# Nanobody mutants against the KH-like domain of the GTPase Der

A tyrosine on a β-strand marked the middle of the binding site on the target, the KH-like domain of the GTPase Der from Novosphingobium aromaticivorans. Nothing was measured in the laboratory: structures and outcomes alike came from computation.

Target sequence: KRVPTAALNRWFDDALAANPPPAPGGRRIKLRYITQAKTRPPGFVLFGTRLDQLPESYRRYLINGIRRELGFDAVPIRLTLRSPK

Starting nanobody (VHH) sequence: QVQLQESGGGLVQAGGSLRLSCAASGRTSSILVMGWFRQAPGKEREFVAAVHWDDGWAYNADSVKGRFTISRDNAKNTVSLQMNSLKPEDTAVYYCAAYALGEDGDDVYDYWGQGTQVTVSS

This is the structural model for those sequences.
Amino acid sequence: KRVPTAALNRWFDDALAANPPPAPGGRRIKLRYITQAKTRPPGFVLFGTRLDQLPESYRRYLINGIRRELGFDAVPIRLTLRSPK
Amino acid sequence: QVQLQESGGGLVQAGGSLRLSCAASGRTSSILVMGWFRQAPGKEREFVAAVHWDDGWAYNADSVKGRFTISRDNAKNTVSLQMNSLKPEDTAVYYCAAYALGEDGDDVYDYWGQGTQVTVSS
Repeated sequence: KRVPTAALNRWFDDALAANPPPAPGGRRIKLRYITQAKTRPPGFVLFGTRLDQLPESYRRYLINGIRRELGFDAVPIRLTLRSPK
Repeated sequence: QVQLQESGGGLVQAGGSLRLSCAASGRTSSILVMGWFRQAPGKEREFVAAVHWDDGWAYNADSVKGRFTISRDNAKNTVSLQMNSLKPEDTAVYYCAAYALGEDGDDVYDYWGQGTQVTVSS
């Protein structure tokens, strides 16, 4: 199963609006966009700035949302954070 | 594993246009996202735009929305950045970047070009 990046980001925007991350925006943490990198097992990559500062509870919130709302509830998924700068 | 080469930089007057290109070579089938960052003297490198390889979905920084358009050509493994209505504030070295899966499919690696200078005169 593969979710196109456009659809994934529509979900992502809604997830951020429903539960804004702690200390979002500004020059410190920025959550930009997400893509599905692989399907077996499903693997997702979240891109942004200074994502090493993102709380683990928020990472789990996103993982749970992907599982429940995008139809991956019976499958282990992986969420990788990438912030090159 | 992935090599990137930028082209298209130069000097342009404010209000003008430039088109940057970035060609990818090497293990290009593993590319997930390509895009552009820029860095002006004395400033941190900032995100400009990205395009996703699966469906062409694009994301632009707020500072360039409506003026810059990123596009891809999967057959040539290139991305282009069409920059219109250029302002002196857009003056920077523009870097092409790619994010690709590693050989075992678990890790994501970033690759960078050497940069191309864009100078916008008033």

That tyrosine, target Y33, lay against binder V33, F47, A50, H52, W57 and Y59. On one side, the binder's CDR2 reached target helix residues T5, A6 and N9. On the other, CDR3 covered target V45 and F47 and formed salt bridges with target K38, R78 and R82.

Numbering is sequential along each chain and follows no antibody scheme. All mutations were in the binder, and each mutant was compared with the template, the best design up to that point.

## Y59D

Binder Y59, in CDR2, packed against target R32 and Y33. With aspartate there, the mutant was predicted to bind worse. D59 formed a salt bridge with R32 and still touched Y33, but an exposed charge pair probably could not replace the ring's broad surface.

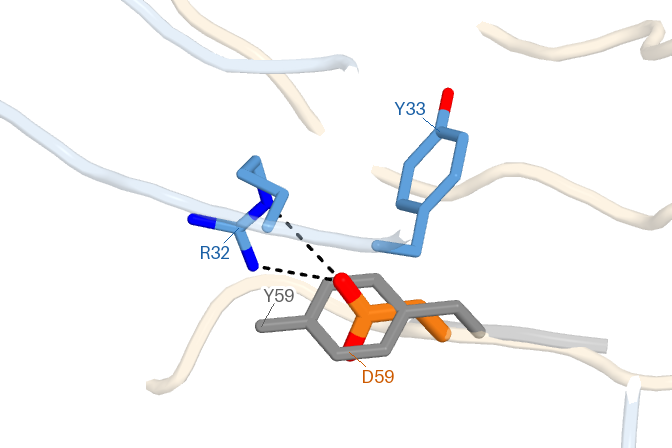
Y59D beside target R32 and Y33, with the old side chain in gray, the new one in orange and target residues in blue. Only one of the repeated predictions is pictured each time, with dashes for its possible hydrogen bonds; the text goes by what most predictions agree on, which may be fewer bonds.

## W57S

Binder W57, also in CDR2, spanned target T5, A6, N9 and Y33. The calculation disfavored serine. S57 only grazed T5, and binder D54 and D55 lost their hydrogen bonds to the T5 backbone. The large indole appeared both to cover the helix and to steady the loop against it.

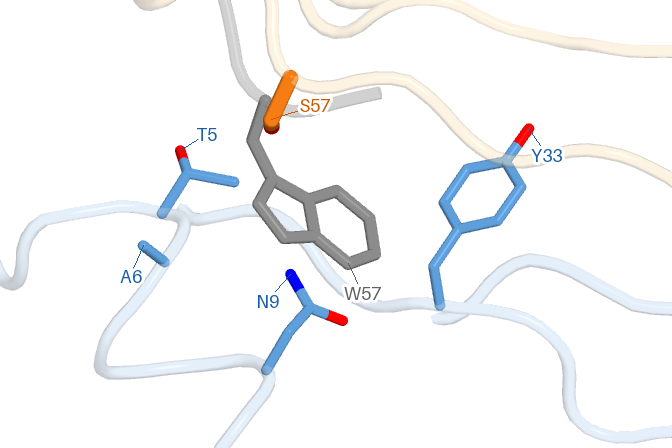
W57S with target T5, A6, N9 and Y33.

## Y99F+G102N

In CDR3, binder Y99 rested on target F47 and P84, while G102 had no lasting contact. The double mutant was a better predicted binder and became the template. F99 kept both partners, N102 found none, and binder D106 lost its salt bridge to target K38. Removing a hydroxyl may have suited the nonpolar patch, or asparagine may have restrained the loop, but the two mutations were not separated.

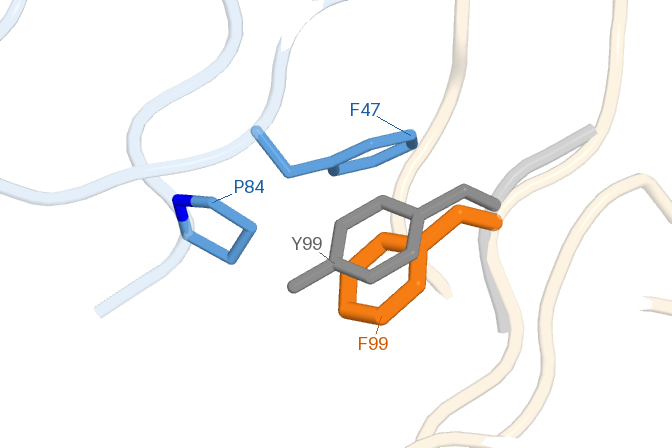
Y99F with target F47 and P84.

## D104S

Binder D104, in CDR3, only brushed target K38. Serine was predicted to be harmless but brought no gain, so it was not kept. S104 made no consistent contact, and the carboxylate had apparently contributed little.

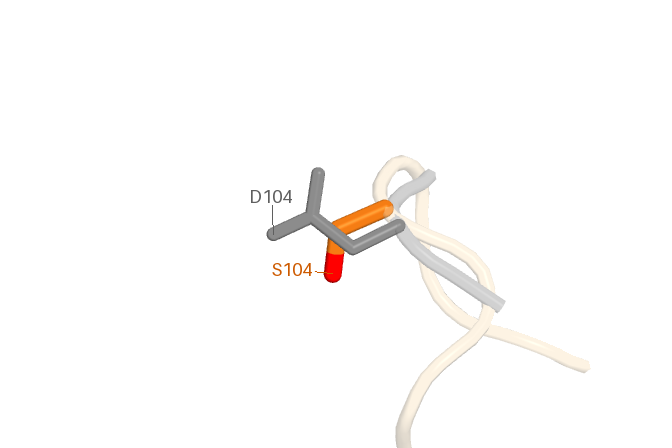
D104S, with no target residue close enough to be drawn.

## D54G

Binder D54, in CDR2, had started out hydrogen-bonded to the side chain and backbone of target T5. The glycine mutant was predicted to bind better and became the template. G54 made no stable contact, but binder D55 gained a hydrogen bond to T5 while losing its packing there and its bond to the target A6 backbone. Binder L32 reached target V45, the D106 bridge to target K38 returned, and binder V108 lost a backbone bond to target R82. Glycine may have eased the turn or relieved crowding between adjacent aspartates.

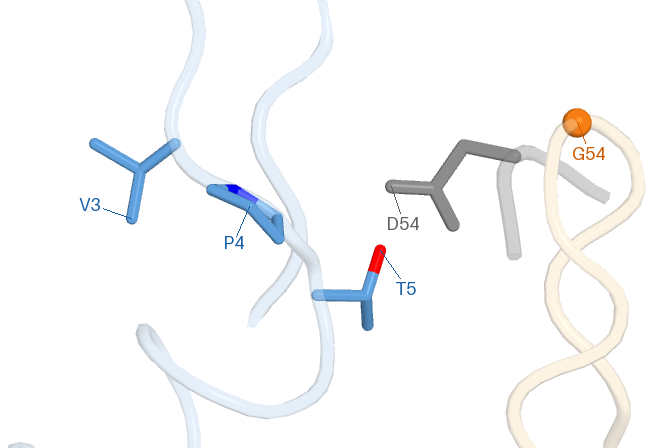
D54G near target V3, P4 and T5.

## L32K+Y59K

Binder L32, in CDR1, touched target A37 and V45, and Y59 lay on target R32 and Y33. With lysine at both, the mutant was far less likely to bind, by the model, and no reliable complex emerged. One new charge would have faced a nonpolar patch and the other an arginine, so either could have been responsible.

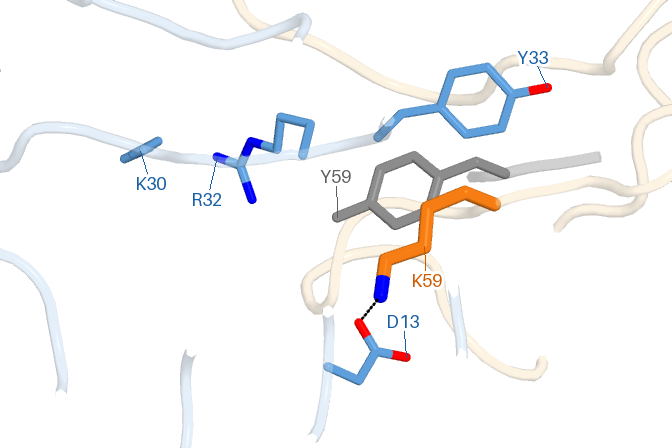
Y59K with target D13, K30, R32 and Y33.

## W57S+V108I

Binder W57 covered target T5, A6, N9 and Y33, and V108, in CDR3, sat against target V45 and R82. This pair was strongly disfavored by the calculation, which could not place the binder with confidence. W57S had already been predicted to be harmful alone and was the likelier cause, while the effect of isoleucine remained unknown.

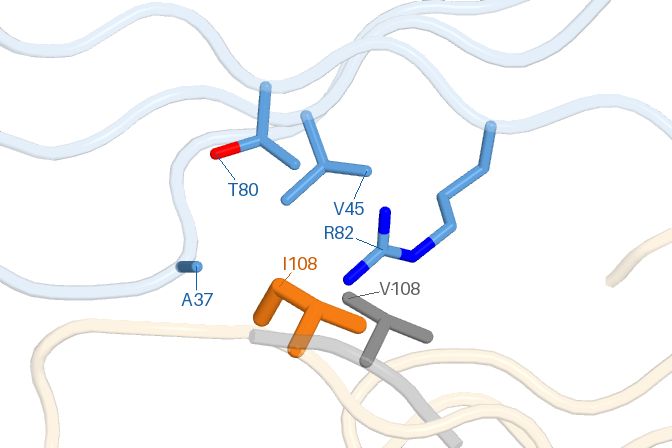
V108I with target A37, V45, T80 and R82.

## H52I

In the template, binder H52 of CDR2 contacted target T5 and T35. Isoleucine was predicted to be helpful, and this mutant became the template. I52 touched both threonines and target Y33, and binder L32 gained contact with T35. An aliphatic side chain probably matched the threonine methyl groups and tyrosine ring better than a polar imidazole did.

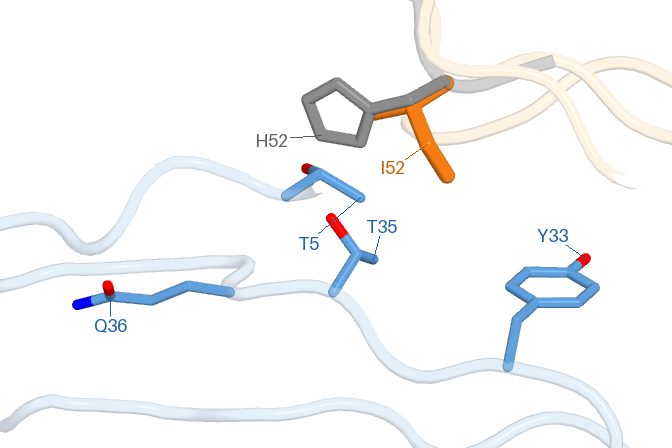
H52I among target T5, Y33, T35 and Q36.

## Y59Q+D110Q

Binder Y59 lay against target R32 and Y33, and D110, in CDR3, formed a salt bridge with target R82. Two glutamines gave a poorer predicted binder. Q59 stayed on Y33 and hydrogen-bonded to the R32 backbone, while Q110 traded the bridge for contact with target P84 and the K85 backbone. Binder D106 lost its bridge to target K38. The new hydrogen bonds apparently did not offset the missing ring, the missing charge or both.

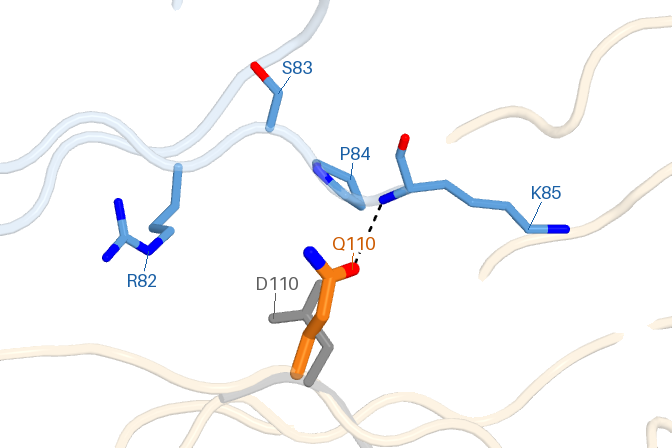
D110Q with target R82, S83, P84 and K85.

## D55S

Binder D55, in CDR2, hydrogen-bonded to both the backbone and side chain of target T5. The serine mutant was predicted to bind worse. S55 kept only the side-chain bond, and binder D106 no longer packed against target R78. A carboxylate probably suited this spot near the start of the helix, where backbone NH groups tend to be exposed.

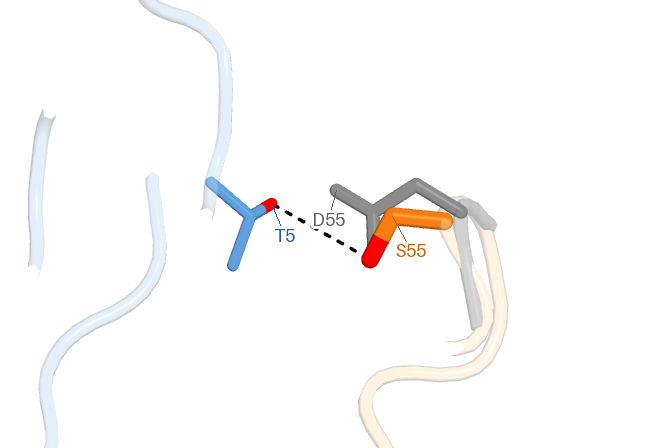
D55S beside target T5.

## W57S on the updated template

Binder W57, now near G54 and I52, still spanned target T5, A6, N9 and Y33. Here serine was predicted to be very harmful. S57 touched only T5, and binder I52 lost its contact with that residue. Binder Y59 gave up target R32 for N9, which apparently did not make up for the missing indole.

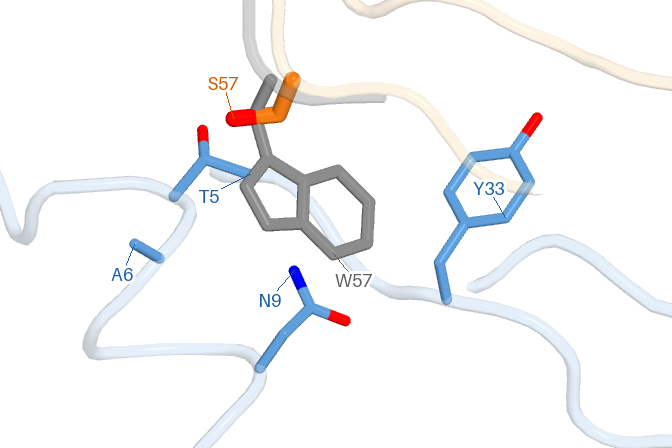
W57S on the updated template, with target T5, A6, N9 and Y33.

## I52H+D104S

Binder I52 touched target T5, Y33 and T35, and D104 by now made a backbone hydrogen bond with target K38. The mutant was less likely to bind, by the model. H52 lost Y33, S104 kept the backbone bond, and binder D106 lost its salt bridge to target R78. The earlier single mutants pointed to the return of histidine as the cause.

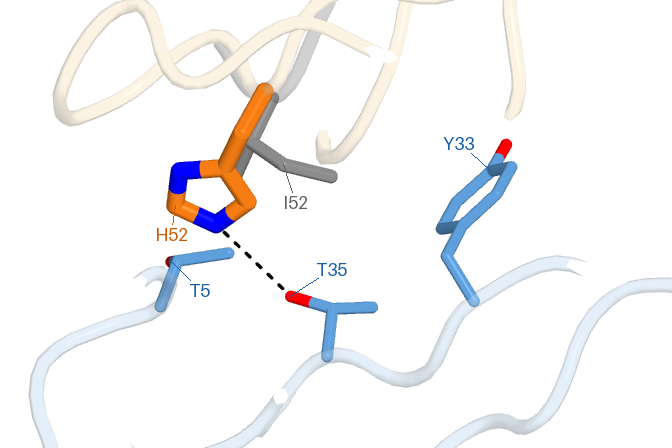
I52H with target T5, Y33 and T35.

## D106N

Binder D106, in CDR3, formed salt bridges with target K38 and R78 and a backbone hydrogen bond with target T80. Asparagine left predicted binding about the same and was not adopted. N106 hydrogen-bonded to both basic residues and still lay against R78, suggesting that a neutral polar group sufficed.

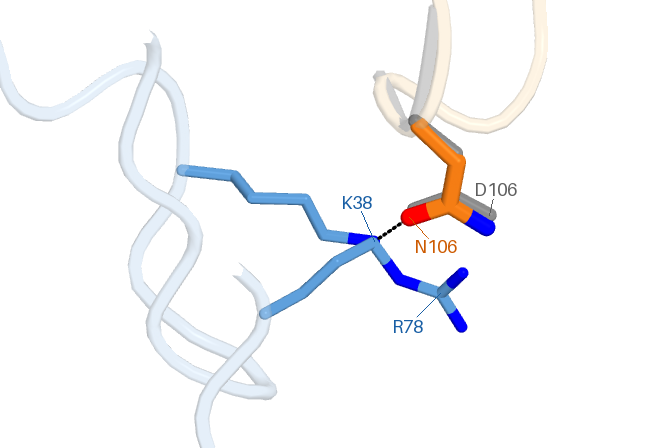
D106N with target K38 and R78.

## V108F

Binder V108 rested on target V45 and R82. The calculation was indifferent to phenylalanine, and the template stood. F108 added contact with target T80, but binder F37 lost target P84, binder L101 lost target A37, and the D106 bridge to target K38 disappeared. The ring seemed to fit at some cost to other contacts.

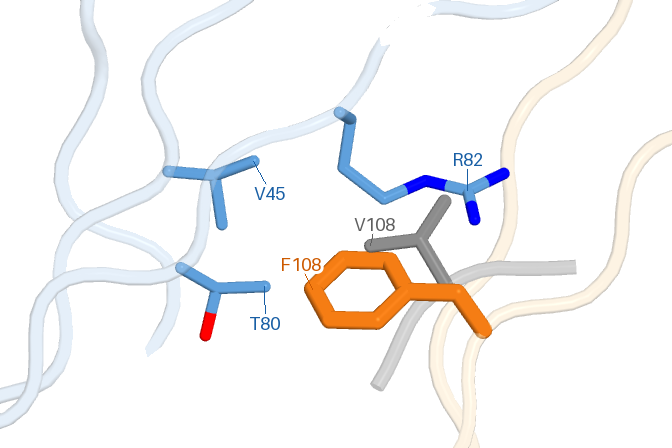
V108F with target V45, T80 and R82.

## D55Q+D110E

Binder D55 made two hydrogen bonds with target T5, and D110 paired with target R82. Lengthening both gave a much poorer predicted binder. Yet Q55 kept both bonds, and E110 kept the bridge and reached the target K85 backbone. Binder D106 lost its bridge to target K38, and binder W112 left K85. The longer side chains may have shifted the binder, but the contacts did not explain so large a drop.

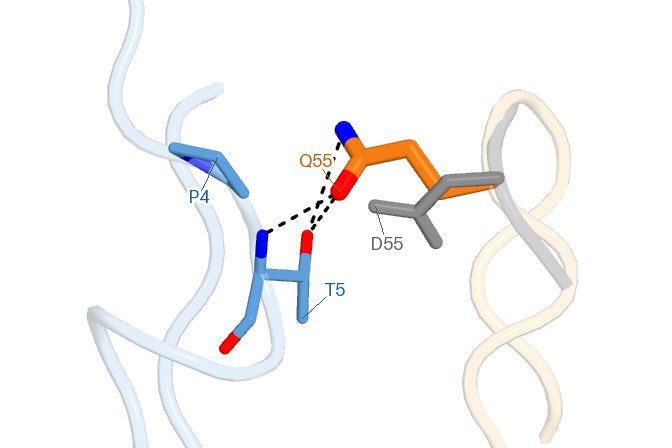
D55Q with target P4 and T5.

## I52V

Binder I52 sat among target T5, Y33 and T35. Valine was predicted to be neutral and was not carried forward. V52 touched only T35, so the advantage over histidine probably lay more in a nonpolar, branched side chain than in reaching Y33.

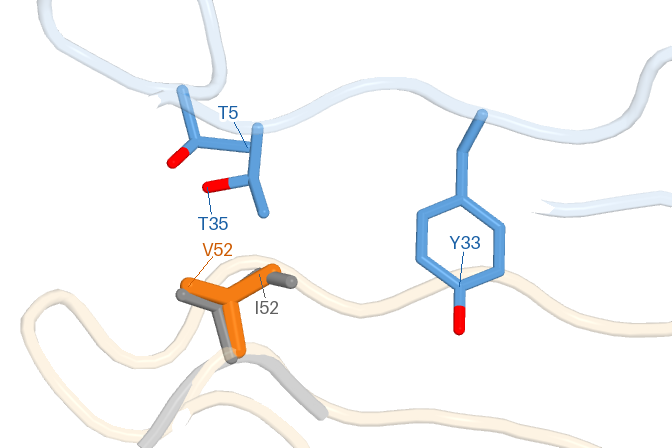
I52V with target T5, Y33 and T35.

## L32F

Binder L32 covered target T35, A37, V45 and F47. The phenylalanine mutant was about as likely to bind, by the model, and leucine stayed. F32 kept the same partners, although binder D104 lost its bond to target K38 and D106 lost both salt bridges. The patch seemed to accept either hydrophobic residue, and those bridges again looked dispensable.

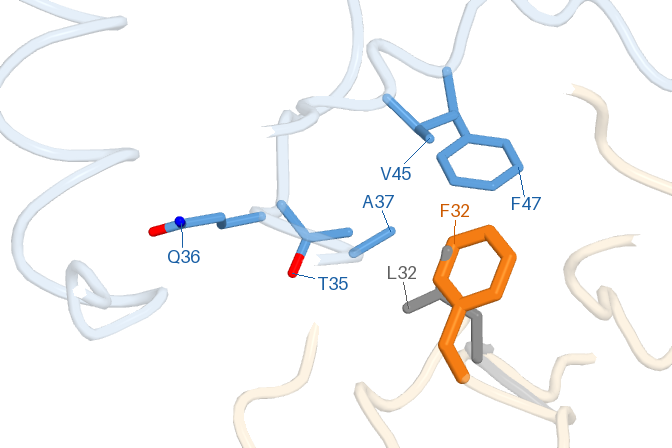
L32F with target T35, Q36, A37, V45 and F47.

## I52S+W57N

Binder I52 and W57 together covered target T5, A6, N9, Y33 and T35. With small polar residues at both, the mutant was predicted to bind far worse, and its position on the target was uncertain. Much of the nonpolar surface of CDR2 was gone, a plausible cause, though the share of each mutation was unknown.

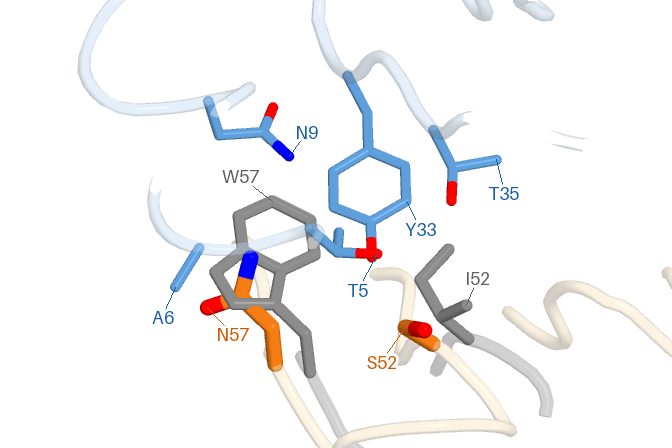
I52S+W57N with target T5, A6, N9, Y33 and T35.

## L32F+D55P

Binder L32 lay on target T35, A37, V45 and F47, and D55 hydrogen-bonded to target T5. The calculation strongly disfavored this combination and gave no dependable binding geometry. Since L32F alone had been neutral, proline was the likelier cause: its side chain cannot form those hydrogen bonds, and it may have distorted the turn.

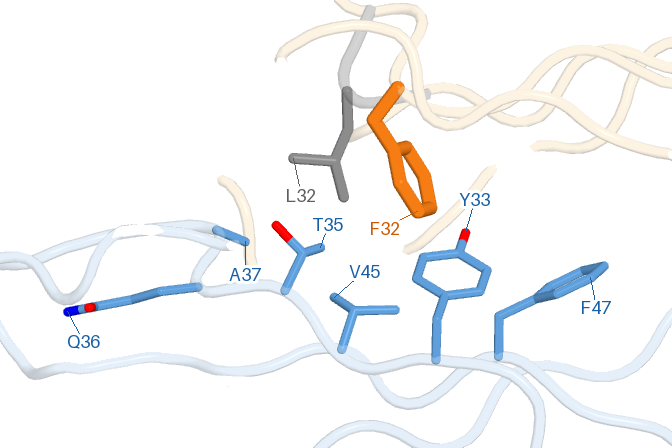
L32F with target Y33, T35, Q36, A37, V45 and F47.

## H52I+D54G+Y99F+G102N

The best design overall carried these four mutations. It was predicted to bind far better than the starting nanobody, with a confidently modelled interface.

Final sequence: QVQLQESGGGLVQAGGSLRLSCAASGRTSSILVMGWFRQAPGKEREFVAAVIWGDGWAYNADSVKGRFTISRDNAKNTVSLQMNSLKPEDTAVYYCAAFALNEDGDDVYDYWGQGTQVTVSS

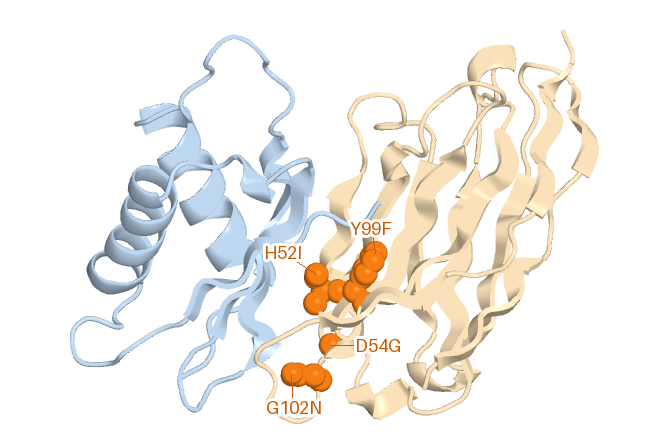
The whole final complex, with the target in pale blue, the binder in pale orange and side chains that differ from the start as orange spheres.

## What the predictions favored on this target

The predictions favored broad nonpolar cover around target Y33 and the adjacent helix. In the binder, this meant tryptophan at 57, tyrosine at 59 and isoleucine or valine at 52. Aspartate at 55 was the preferred partner for target T5, and glycine was favored beside it at 54.

The patch around target V45 and F47 accepted leucine or phenylalanine at binder 32, and valine or phenylalanine at 108. F99 and N102 were favored as a pair. Facing the target's basic residues, binder 104 and 106 needed no charge. D110 was only changed within disfavored pairs, so keeping it opposite target R82 remained the cautious choice.

The calculation argued against shrinking binder W57, replacing D55 or trading the ring at 59 for a charged or polar group, even one that made a new salt bridge. With less certainty, it also argued against lysine at 32.